# What a greasy groove with charged edges asks of a small binder

The target here is a C-factor-like protein from an amphibian. The site is awkward because it mixes two kinds of surface. Its middle is greasy, with phenylalanine, tryptophan, proline, methionine and leucine side chains exposed on helices and loops. Around them sit arginines, aspartates and stretches of loop backbone that can form hydrogen bonds. A binder must cover the greasy part with well-fitting nonpolar side chains while giving the charged and polar parts suitable partners.

The starting binder is a minibinder of 65 residues that meets the site with three helices and its C-terminal end. Single edits were tried in turn, each on the best design so far, the incumbent. Structures and binding effects alike were computed, not measured; however plausible, they remain predictions.

Target sequence: MAPQRILITGCNRGIGLELVHQLLQQPNPPKQIFATCRNPNSPQNQKLNELAAQNPSVVVIKLEATNSNSIQEAKKEVEKHLHGAGLNVLINNAGIMSDSRPESADSEDFLNVYNTNVVGPLLITKAFLPFLKKAAKENPDKPLGCGKSALINVSTLLGSIEKTPETFFSFPVLSYRCSKAALNMLTRCQSLEFQKDGILCTALHPGWVQTDLGGPHAPLTVDQSVKGIIKVLGNLSENHAGILVDWEGNIIPW

Starting binder sequence: SEEELRRLAREAFREFIAAFARFMRNGGDDDRERASAAWEHFSYLYEQQPAEEKQEYLEELQDFF

Predicted complex (target, then binder):
């Protein structure tokens, strides 16, 4: 089920920007897409601003994910545009990465990555939770999913504890792995807590698997990943509550 | 030369992405080892890049990981 009203964090580039672009191309696009960025007036936000200028359904929202005042201002701005309606989908996509290993890890870097990738989603979800609950109440007869009310935390395969022996030496990124493992746990806890409210909570690995189109040496593209993500979002159900799924709908173990 | 190191880093980055994607598709020990070696090579060159270029690589990696 396609959402009527969706908020996506971190939309100035990458996955977030492409999500906005491809949601607008859907047969039944959302009525409102709240696309957040840290600095709406910066050159790095030009592509998002152009999309919003061409598409009235796209509302650019200033949001700094770890700043409580910024989150409250974003909540107020979104509330004005909702006109009393609920928010069907929240996608916590904003995040950061650093290169680190156990032997050389820097405490400040570790905490900074954790703050952005875990505390940010926590605080943003807390602020927008009333609107997610309202969307669920507005759609009592709809099944769990993005047409009703859903919280999506963009995570990674690298946060899977079970999969870590398989991938660690090929891409260590300790701080990022730990933060995304914590985000997977947060998603699990949010799912259990919000089950009674009709809110589906799922962690999503955006992925990068090349298709056969470009052969084994073709670069991965953001648009290919997002195409899969949108298909997965449309198919989310109670079977996906509290778990990590990839862009193809496969379940990734914790 | 700084320009030569930039080109080598970008090439190593592309090789790492391709090797990791191949490993994730095939799952074998040989592909895992190639991906690990490609990461070490890229990481060595990455550490020699200016802060702005390091940030760009991390953002590109985030799109896929």
């Amino acid at each position: 089920m396609a959402p009527q009203r969706i908020l996506i964090t971190g939309c100035n580039r990458g996955i977030g920007l492409e999500l906005v672009h491809q949601l607008l191309q859907q047969p039944n696009p959302p009525k409102q897409i709240f696309a957040t960025c840290r600095n709406p007036n910066s050159p790095q936000n030009q592509k998002l601003n152009e999309l919003a200028a061409q598409n009235p359904s796209v509302v650019v929202i200033k949001l700094e994910a770890t700043n409580s005042n910024s989150i409250q201002e974003a909540k107020k701005e979104v509330e004005k545009h909702l006109h009393g309606a609920g928010l069907n989908v929240l996608i916590n996509n904003a995040g950061i990465m650093s290169d680190s290993r156990p032997e050389s890890a820097d405490s400040e870097d570790f905490l900074n990555v954790y703050n952005t990738n875990v505390v940010g989603p926590l605080l943003i979800t807390k602020a927008f939770l009333p609107f997610l609950k309202k969307a669920a109440k507005e759609n009592p007869d709809k099944p769990l999913g993005c047409g009703k009310s859903a919280l999506i935390n963009v995570s990674t395969l690298l946060g899977s504890i079970e999969k870590t022996p398989e991938t660690f030496f090929s891409f260590p990124v300790l701080s990022y792995r730990c933060s995304k493992a914590a985000l997977n746990m947060l998603t699990r806890c949010q799912s259990l807590e919000f089950q009674k409210d009709g809110i589906l909570c799922t962690a999503l690995h955006p992925g990068w698997v090349q298709t056969d189109l470009g052969g084994p040496h073709a670069p991965l593209t953001v648009d290919q990943s997002v195409k899969g993500i949108i298909k997965v979002l449309g198919n989310l159900s109670e079977n996906h509550a509290g778990i990590l799924v990839d862009w193809e709908g496969n379940i990734i173990p914790w | 030369s700084e320009e030569e190191l930039r080109r080598l880093a970008r090439e190593a980055f592309r090789e790492f992405i391709a090797a990791f994607a191949r490993f994730m598709r095939n799952g074998g020990d040989d592909d895992r080892e190639r991906a690990s070696a490609a990461w070490e090579h890229f990481s060595y060159l990455y550490e020699q890049q200016p802060a702005e270029e390091k940030q760009e690589y991390l953002e590109e990696l985030q799109d896929f990981f």

At the start, the binder's Phe16, Phe20, Trp39, Leu61 and Phe65 covered much of the greasy surface, including the target's Phe171 and Trp208. Around them, the binder's Glu40 paired with the target's Arg101, and its Glu59 and Asp63 with Arg13.

## Phe16Leu

The first mutant replaced Phe16, on the binder's first helix, with leucine, and was predicted to bind more weakly. Phe16 had rested against the target's Phe171. Leu16 made only slight contact with Phe171 and Ser170. New contacts from the binder's Phe13 and Ile17 to the loop at Leu213 and Gly214 did not make up for this. The likely reason is that leucine is smaller and lacks the aromatic ring. Phe16 stayed.

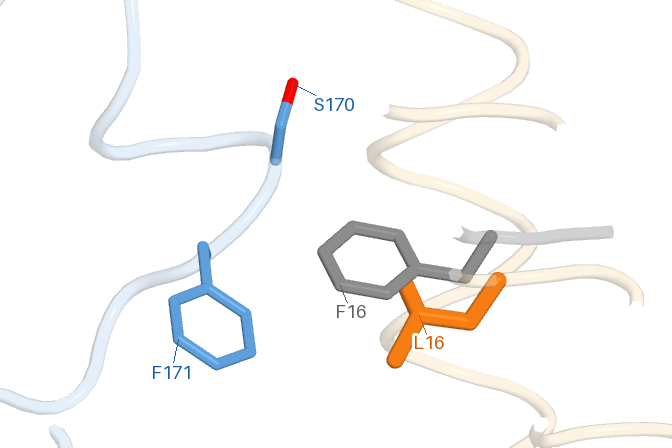
Close-up of Phe16Leu with the target's Ser170 and Phe171; the old side chain is gray, the new one orange and the target's residues blue. Each close-up shows one of several predicted models, with close polar atoms joined by dashes; the text goes by what most predictions agree on, which may be fewer bonds.

## Leu61Phe

Predicted binding was weaker with phenylalanine at position 61, on the third helix. Leu61 had nestled against the target's Met97 and Phe171. The model could not place Phe61 with confidence, so its contacts are unknown. Phenylalanine is just as greasy but bulkier, which suggests a problem of size. The incumbent kept Leu61.

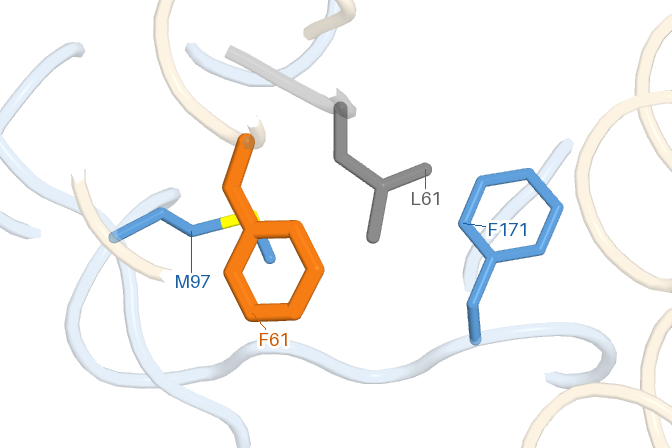
Close-up of Leu61Phe with the target's Met97 and Phe171.

## Leu61Asp

With aspartate at the same position, predicted affinity fell sharply. Asp61 also lacked a confident placement, but the chemistry is easier to read: a negative charge probably cannot replace a greasy side chain beside Met97 and Phe171. Leu61 was kept again.

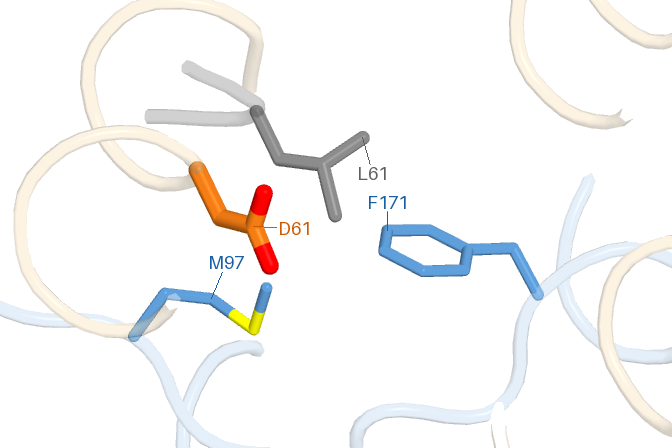
Close-up of Leu61Asp with the target's Met97 and Phe171.

## Gln62His

Next to that leucine, on the third helix, Gln62 became histidine, and predicted binding was improved. Gln62 had used its side chain to hydrogen-bond to the backbone of the target's Gly95 and Ile96, while also touching Ile96, Met97 and Tyr176. His62 gave up those hydrogen bonds but lay against all four residues. Its flat aromatic ring may suit this mixed surface better. The binder's Phe13 and Arg14 also gained contacts around Gly214, so the local change may not be the whole story. His62 was carried forward.

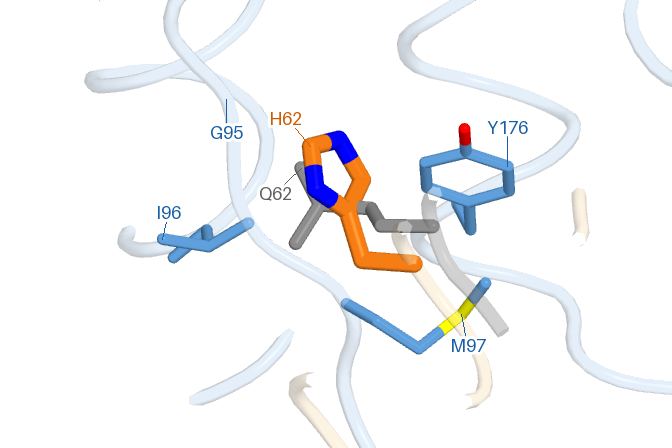
Close-up of Gln62His with the target's Gly95, Ile96, Met97 and Tyr176.

## Phe13Leu

Replacing Phe13, on the first helix, with leucine left predicted binding unchanged. Both side chains touched the target's Leu213 and Gly214, so either greasy residue seems to serve here. The binder's Glu60 lost a salt bridge with Arg13 of the target, while other small contacts appeared. The incumbent kept Phe13.

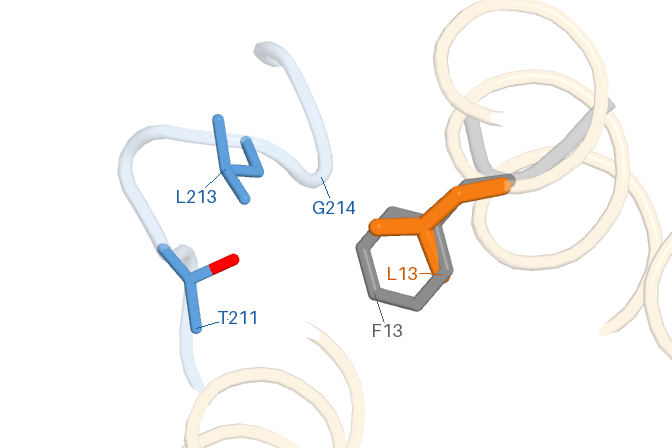
Close-up of Phe13Leu with the target's Thr211, Leu213 and Gly214.

## Ser36Ile

This mutant, with isoleucine on the second helix, was predicted to bind more tightly. Ser36 had made a side-chain hydrogen bond to the backbone of the target's Phe169. Ile36 lost that bond and instead packed against Phe169 and Ser170. The gain probably comes from the larger nonpolar surface now facing a phenylalanine. Nearby, the binder's Trp39 touched Ser170 again, while Glu60 exchanged some of its polar partners. Ile36 joined His62 in the incumbent.

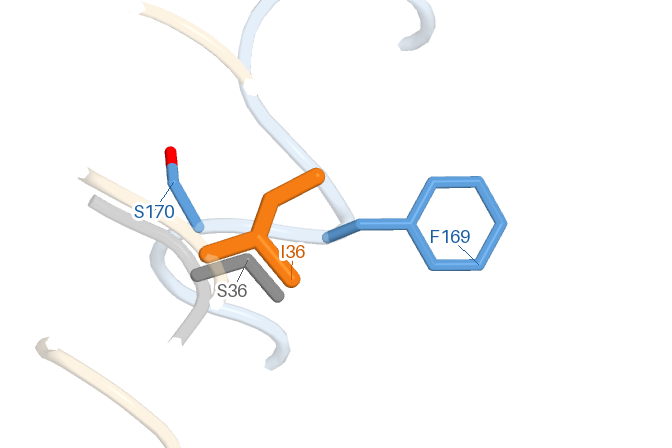
Close-up of Ser36Ile with the target's Phe169 and Ser170.

## Glu60Ile

Isoleucine at position 60, on the third helix, was expected to reduce affinity. Glu60 had hydrogen-bonded to Thr211 and to the backbone of Leu213 and Gly214 on the target. Ile60 still touched Thr211 and Leu213, but could form none of those side-chain hydrogen bonds. Removing the glutamate also took a negative charge away from the target's Asp212, yet this relief apparently did not cover the loss. Glu60 remained.

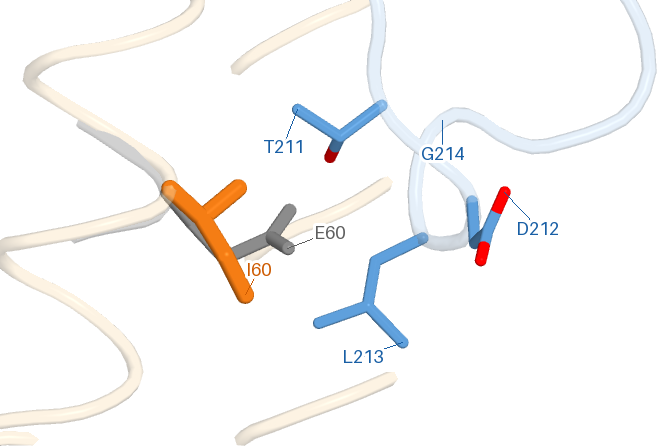
Close-up of Glu60Ile with the target's Thr211, Asp212, Leu213 and Gly214.

## Arg10Gln

When Arg10, near the start of the first helix, became glutamine, predicted binding was much the same. Arg10 had rested on the target's Leu213, and Gln10 had no lasting contact with the target. That one contact seems to have been worth little. The incumbent kept arginine.

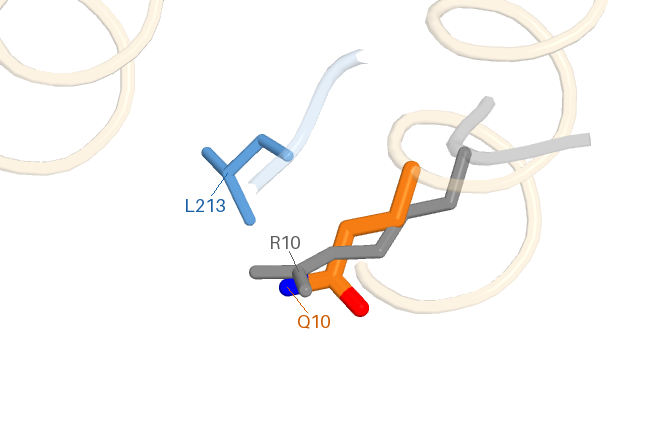
Close-up of Arg10Gln with the target's Leu213.

## Glu59Trp

Even a change as large as glutamate to tryptophan, on the third helix, brought no real change in predicted affinity. In the incumbent, Glu59 no longer held the salt bridge with the target's Arg13 seen at the start; it only grazed that residue, and so did Trp59. A big aromatic side chain probably adds little where it finds almost nothing to cover. Glu59 was retained.

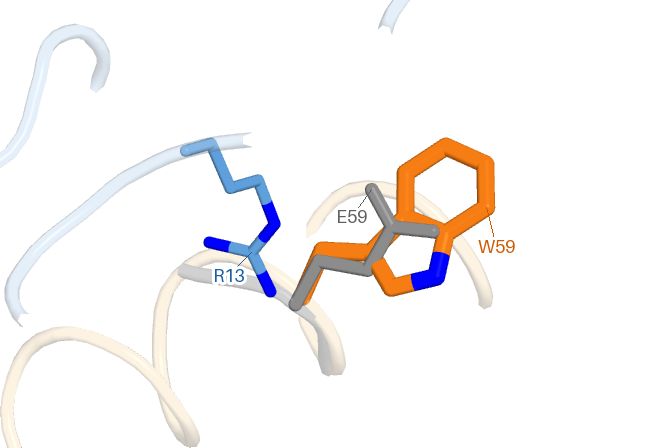
Close-up of Glu59Trp with the target's Arg13.

## Glu47Asp

Shortening Glu47 to aspartate, on the second helix, was expected to enhance affinity. Glu47 had sat close to the target's Asp99, where two negative charges repel. Asp47, with the same charge on a shorter side chain, instead formed a salt bridge with the target's Arg101. Trading a repulsion for an attraction is a reasonable explanation, even though the binder's Ser43 lost a hydrogen bond to Arg101. Asp47 became part of the incumbent, alongside His62 and Ile36.

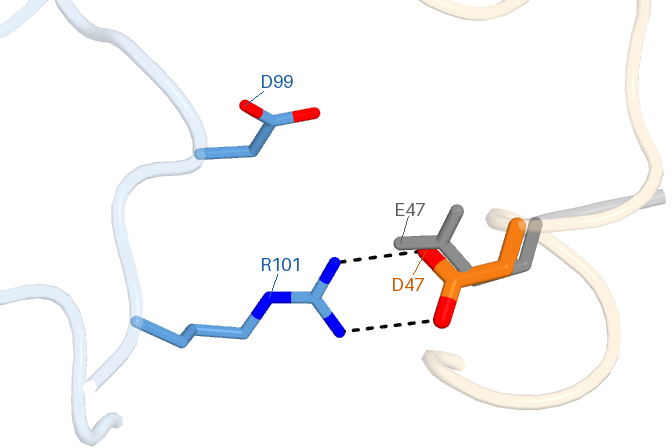
Close-up of Glu47Asp with the target's Asp99 and Arg101.

## Ser43Met

One turn earlier on the second helix, Ser43 was changed to methionine, with no clear effect on predicted binding. Ser43 had only skimmed the target's Arg101, whereas Met43 lay firmly against it. More contact did not mean tighter predicted binding, perhaps because a greasy side chain gains little from a charged neighbor. Ser43 stayed in place.

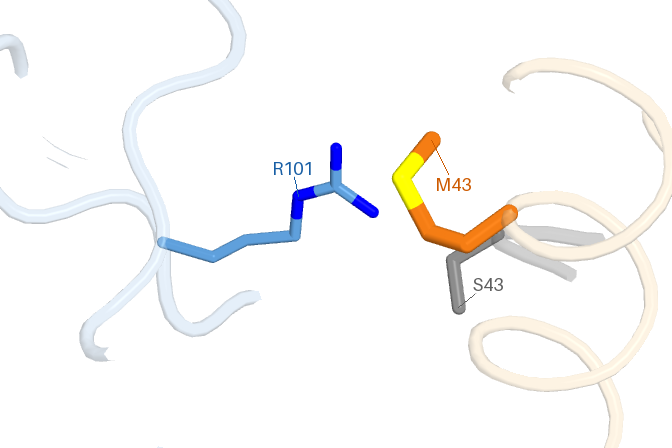
Close-up of Ser43Met with the target's Arg101.

## Arg10Gln, with Asp47 in place

The same edit was tried on the newer incumbent, and predicted binding again held steady. As before, the contact between Arg10 and the target's Leu213 disappeared and Gln10 put nothing lasting in its place. A backbone hydrogen bond from the binder's Phe65 to Tyr176 was lost too, while one from Phe64 to Val209 appeared. Arg10 was kept, though the position looks tolerant.

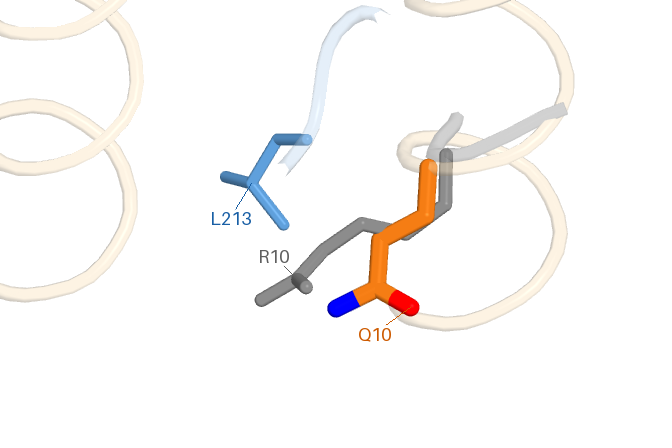
Close-up of Arg10Gln, on the later incumbent, with the target's Leu213.

## Phe20Tyr

Adding a single hydroxyl group to Phe20, on the first helix, made predicted binding much weaker. Phe20 had touched the target's Ser170 and Trp208; Tyr20 kept Ser170 but lost Trp208. The added polarity may be poorly suited to this greasy spot. The binder's Phe65 also lost contacts with Met97 and Tyr176, so the damage may reach beyond position 20. Phe20 was kept.

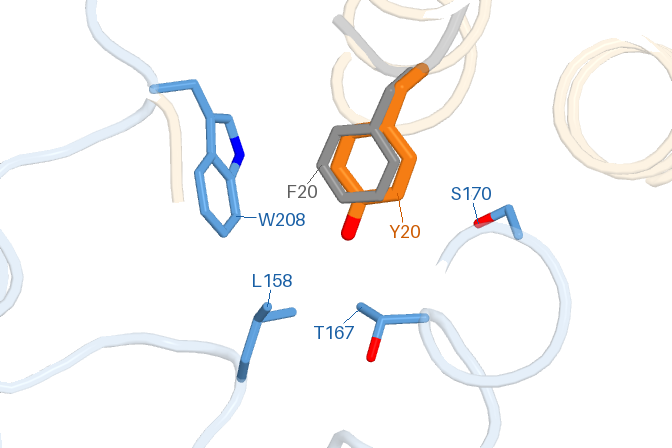
Close-up of Phe20Tyr with the target's Leu158, Thr167, Ser170 and Trp208.

## Arg14Glu

Reversing the charge at position 14, on the first helix, left predicted affinity about where it was. Arg14 had touched the target's Gly214, while Glu14 had no steady contact. The binder's Phe13 and Arg10 also drew away from this loop, but Ile17 and Phe64 gained contacts with Pro219 and Val209. These shifts may have balanced out. The incumbent kept Arg14.

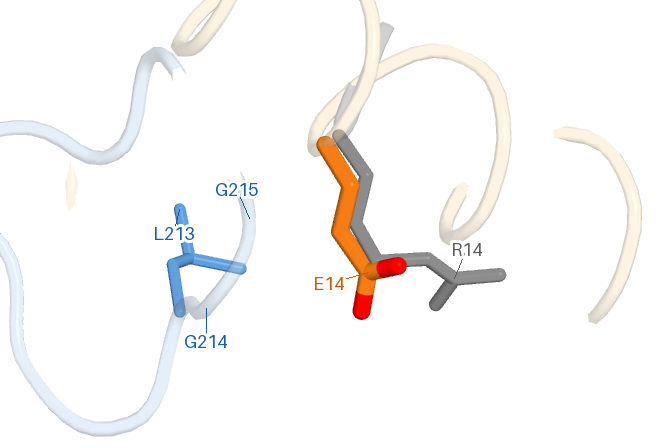
Close-up of Arg14Glu with the target's Leu213, Gly214 and Gly215.

## Leu61Trp

Tryptophan at position 61 caused a large drop in predicted affinity. Leu61 had bridged the target's Met97 and Phe171. Trp61 kept Met97 and reached Ser98 and Asp99, but lost Phe171. As with phenylalanine, the extra bulk is the likely problem. Leu61 stayed.

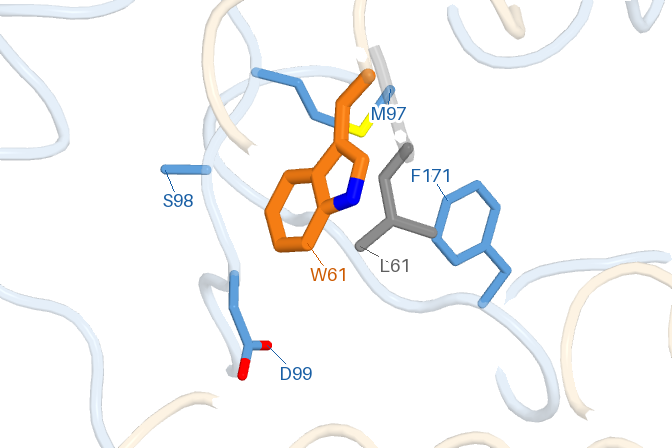
Close-up of Leu61Trp with the target's Met97, Ser98, Asp99 and Phe171.

## The best design

The overall best is the incumbent carrying Gln62His, Ser36Ile and Glu47Asp, predicted to bind far more tightly than the start.

Final binder sequence: SEEELRRLAREAFREFIAAFARFMRNGGDDDRERAIAAWEHFSYLYDQQPAEEKQEYLEELHDFF

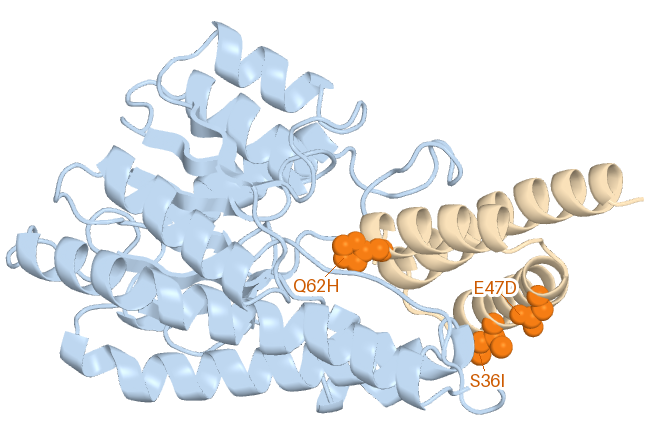
The whole final complex, with the target pale blue, the binder pale orange and the side chains that differ from the start shown as orange spheres.

## What this target wants from a binder

The predictions favor a greasy core of closely fitted side chains. Position 16 wants phenylalanine rather than leucine, against the target's Phe171. Position 20 wants phenylalanine without tyrosine's hydroxyl, near Trp208. Position 61 wants leucine: phenylalanine and tryptophan, both bulkier, did worse, and so did charged aspartate. Isoleucine suits position 36, beside Phe169. Trp39 and Phe65 also touch much of this surface, but were never tested.

Around that core, polar groups should match their partners. Position 60 favors glutamate, which hydrogen-bonds to the loop from Thr211 to Gly214. Position 47 favors aspartate, which pairs with Arg101. Position 62 favors histidine over glutamine, though the contacts explain this less fully.

Positions 10, 13, 14, 43 and 59 tolerated the edits tried, so they offer room for change but little expected gain. What to avoid is charge or added polarity in the greasy core, excess bulk at position 61, and the loss of Glu60's hydrogen bonds for a purely greasy contact.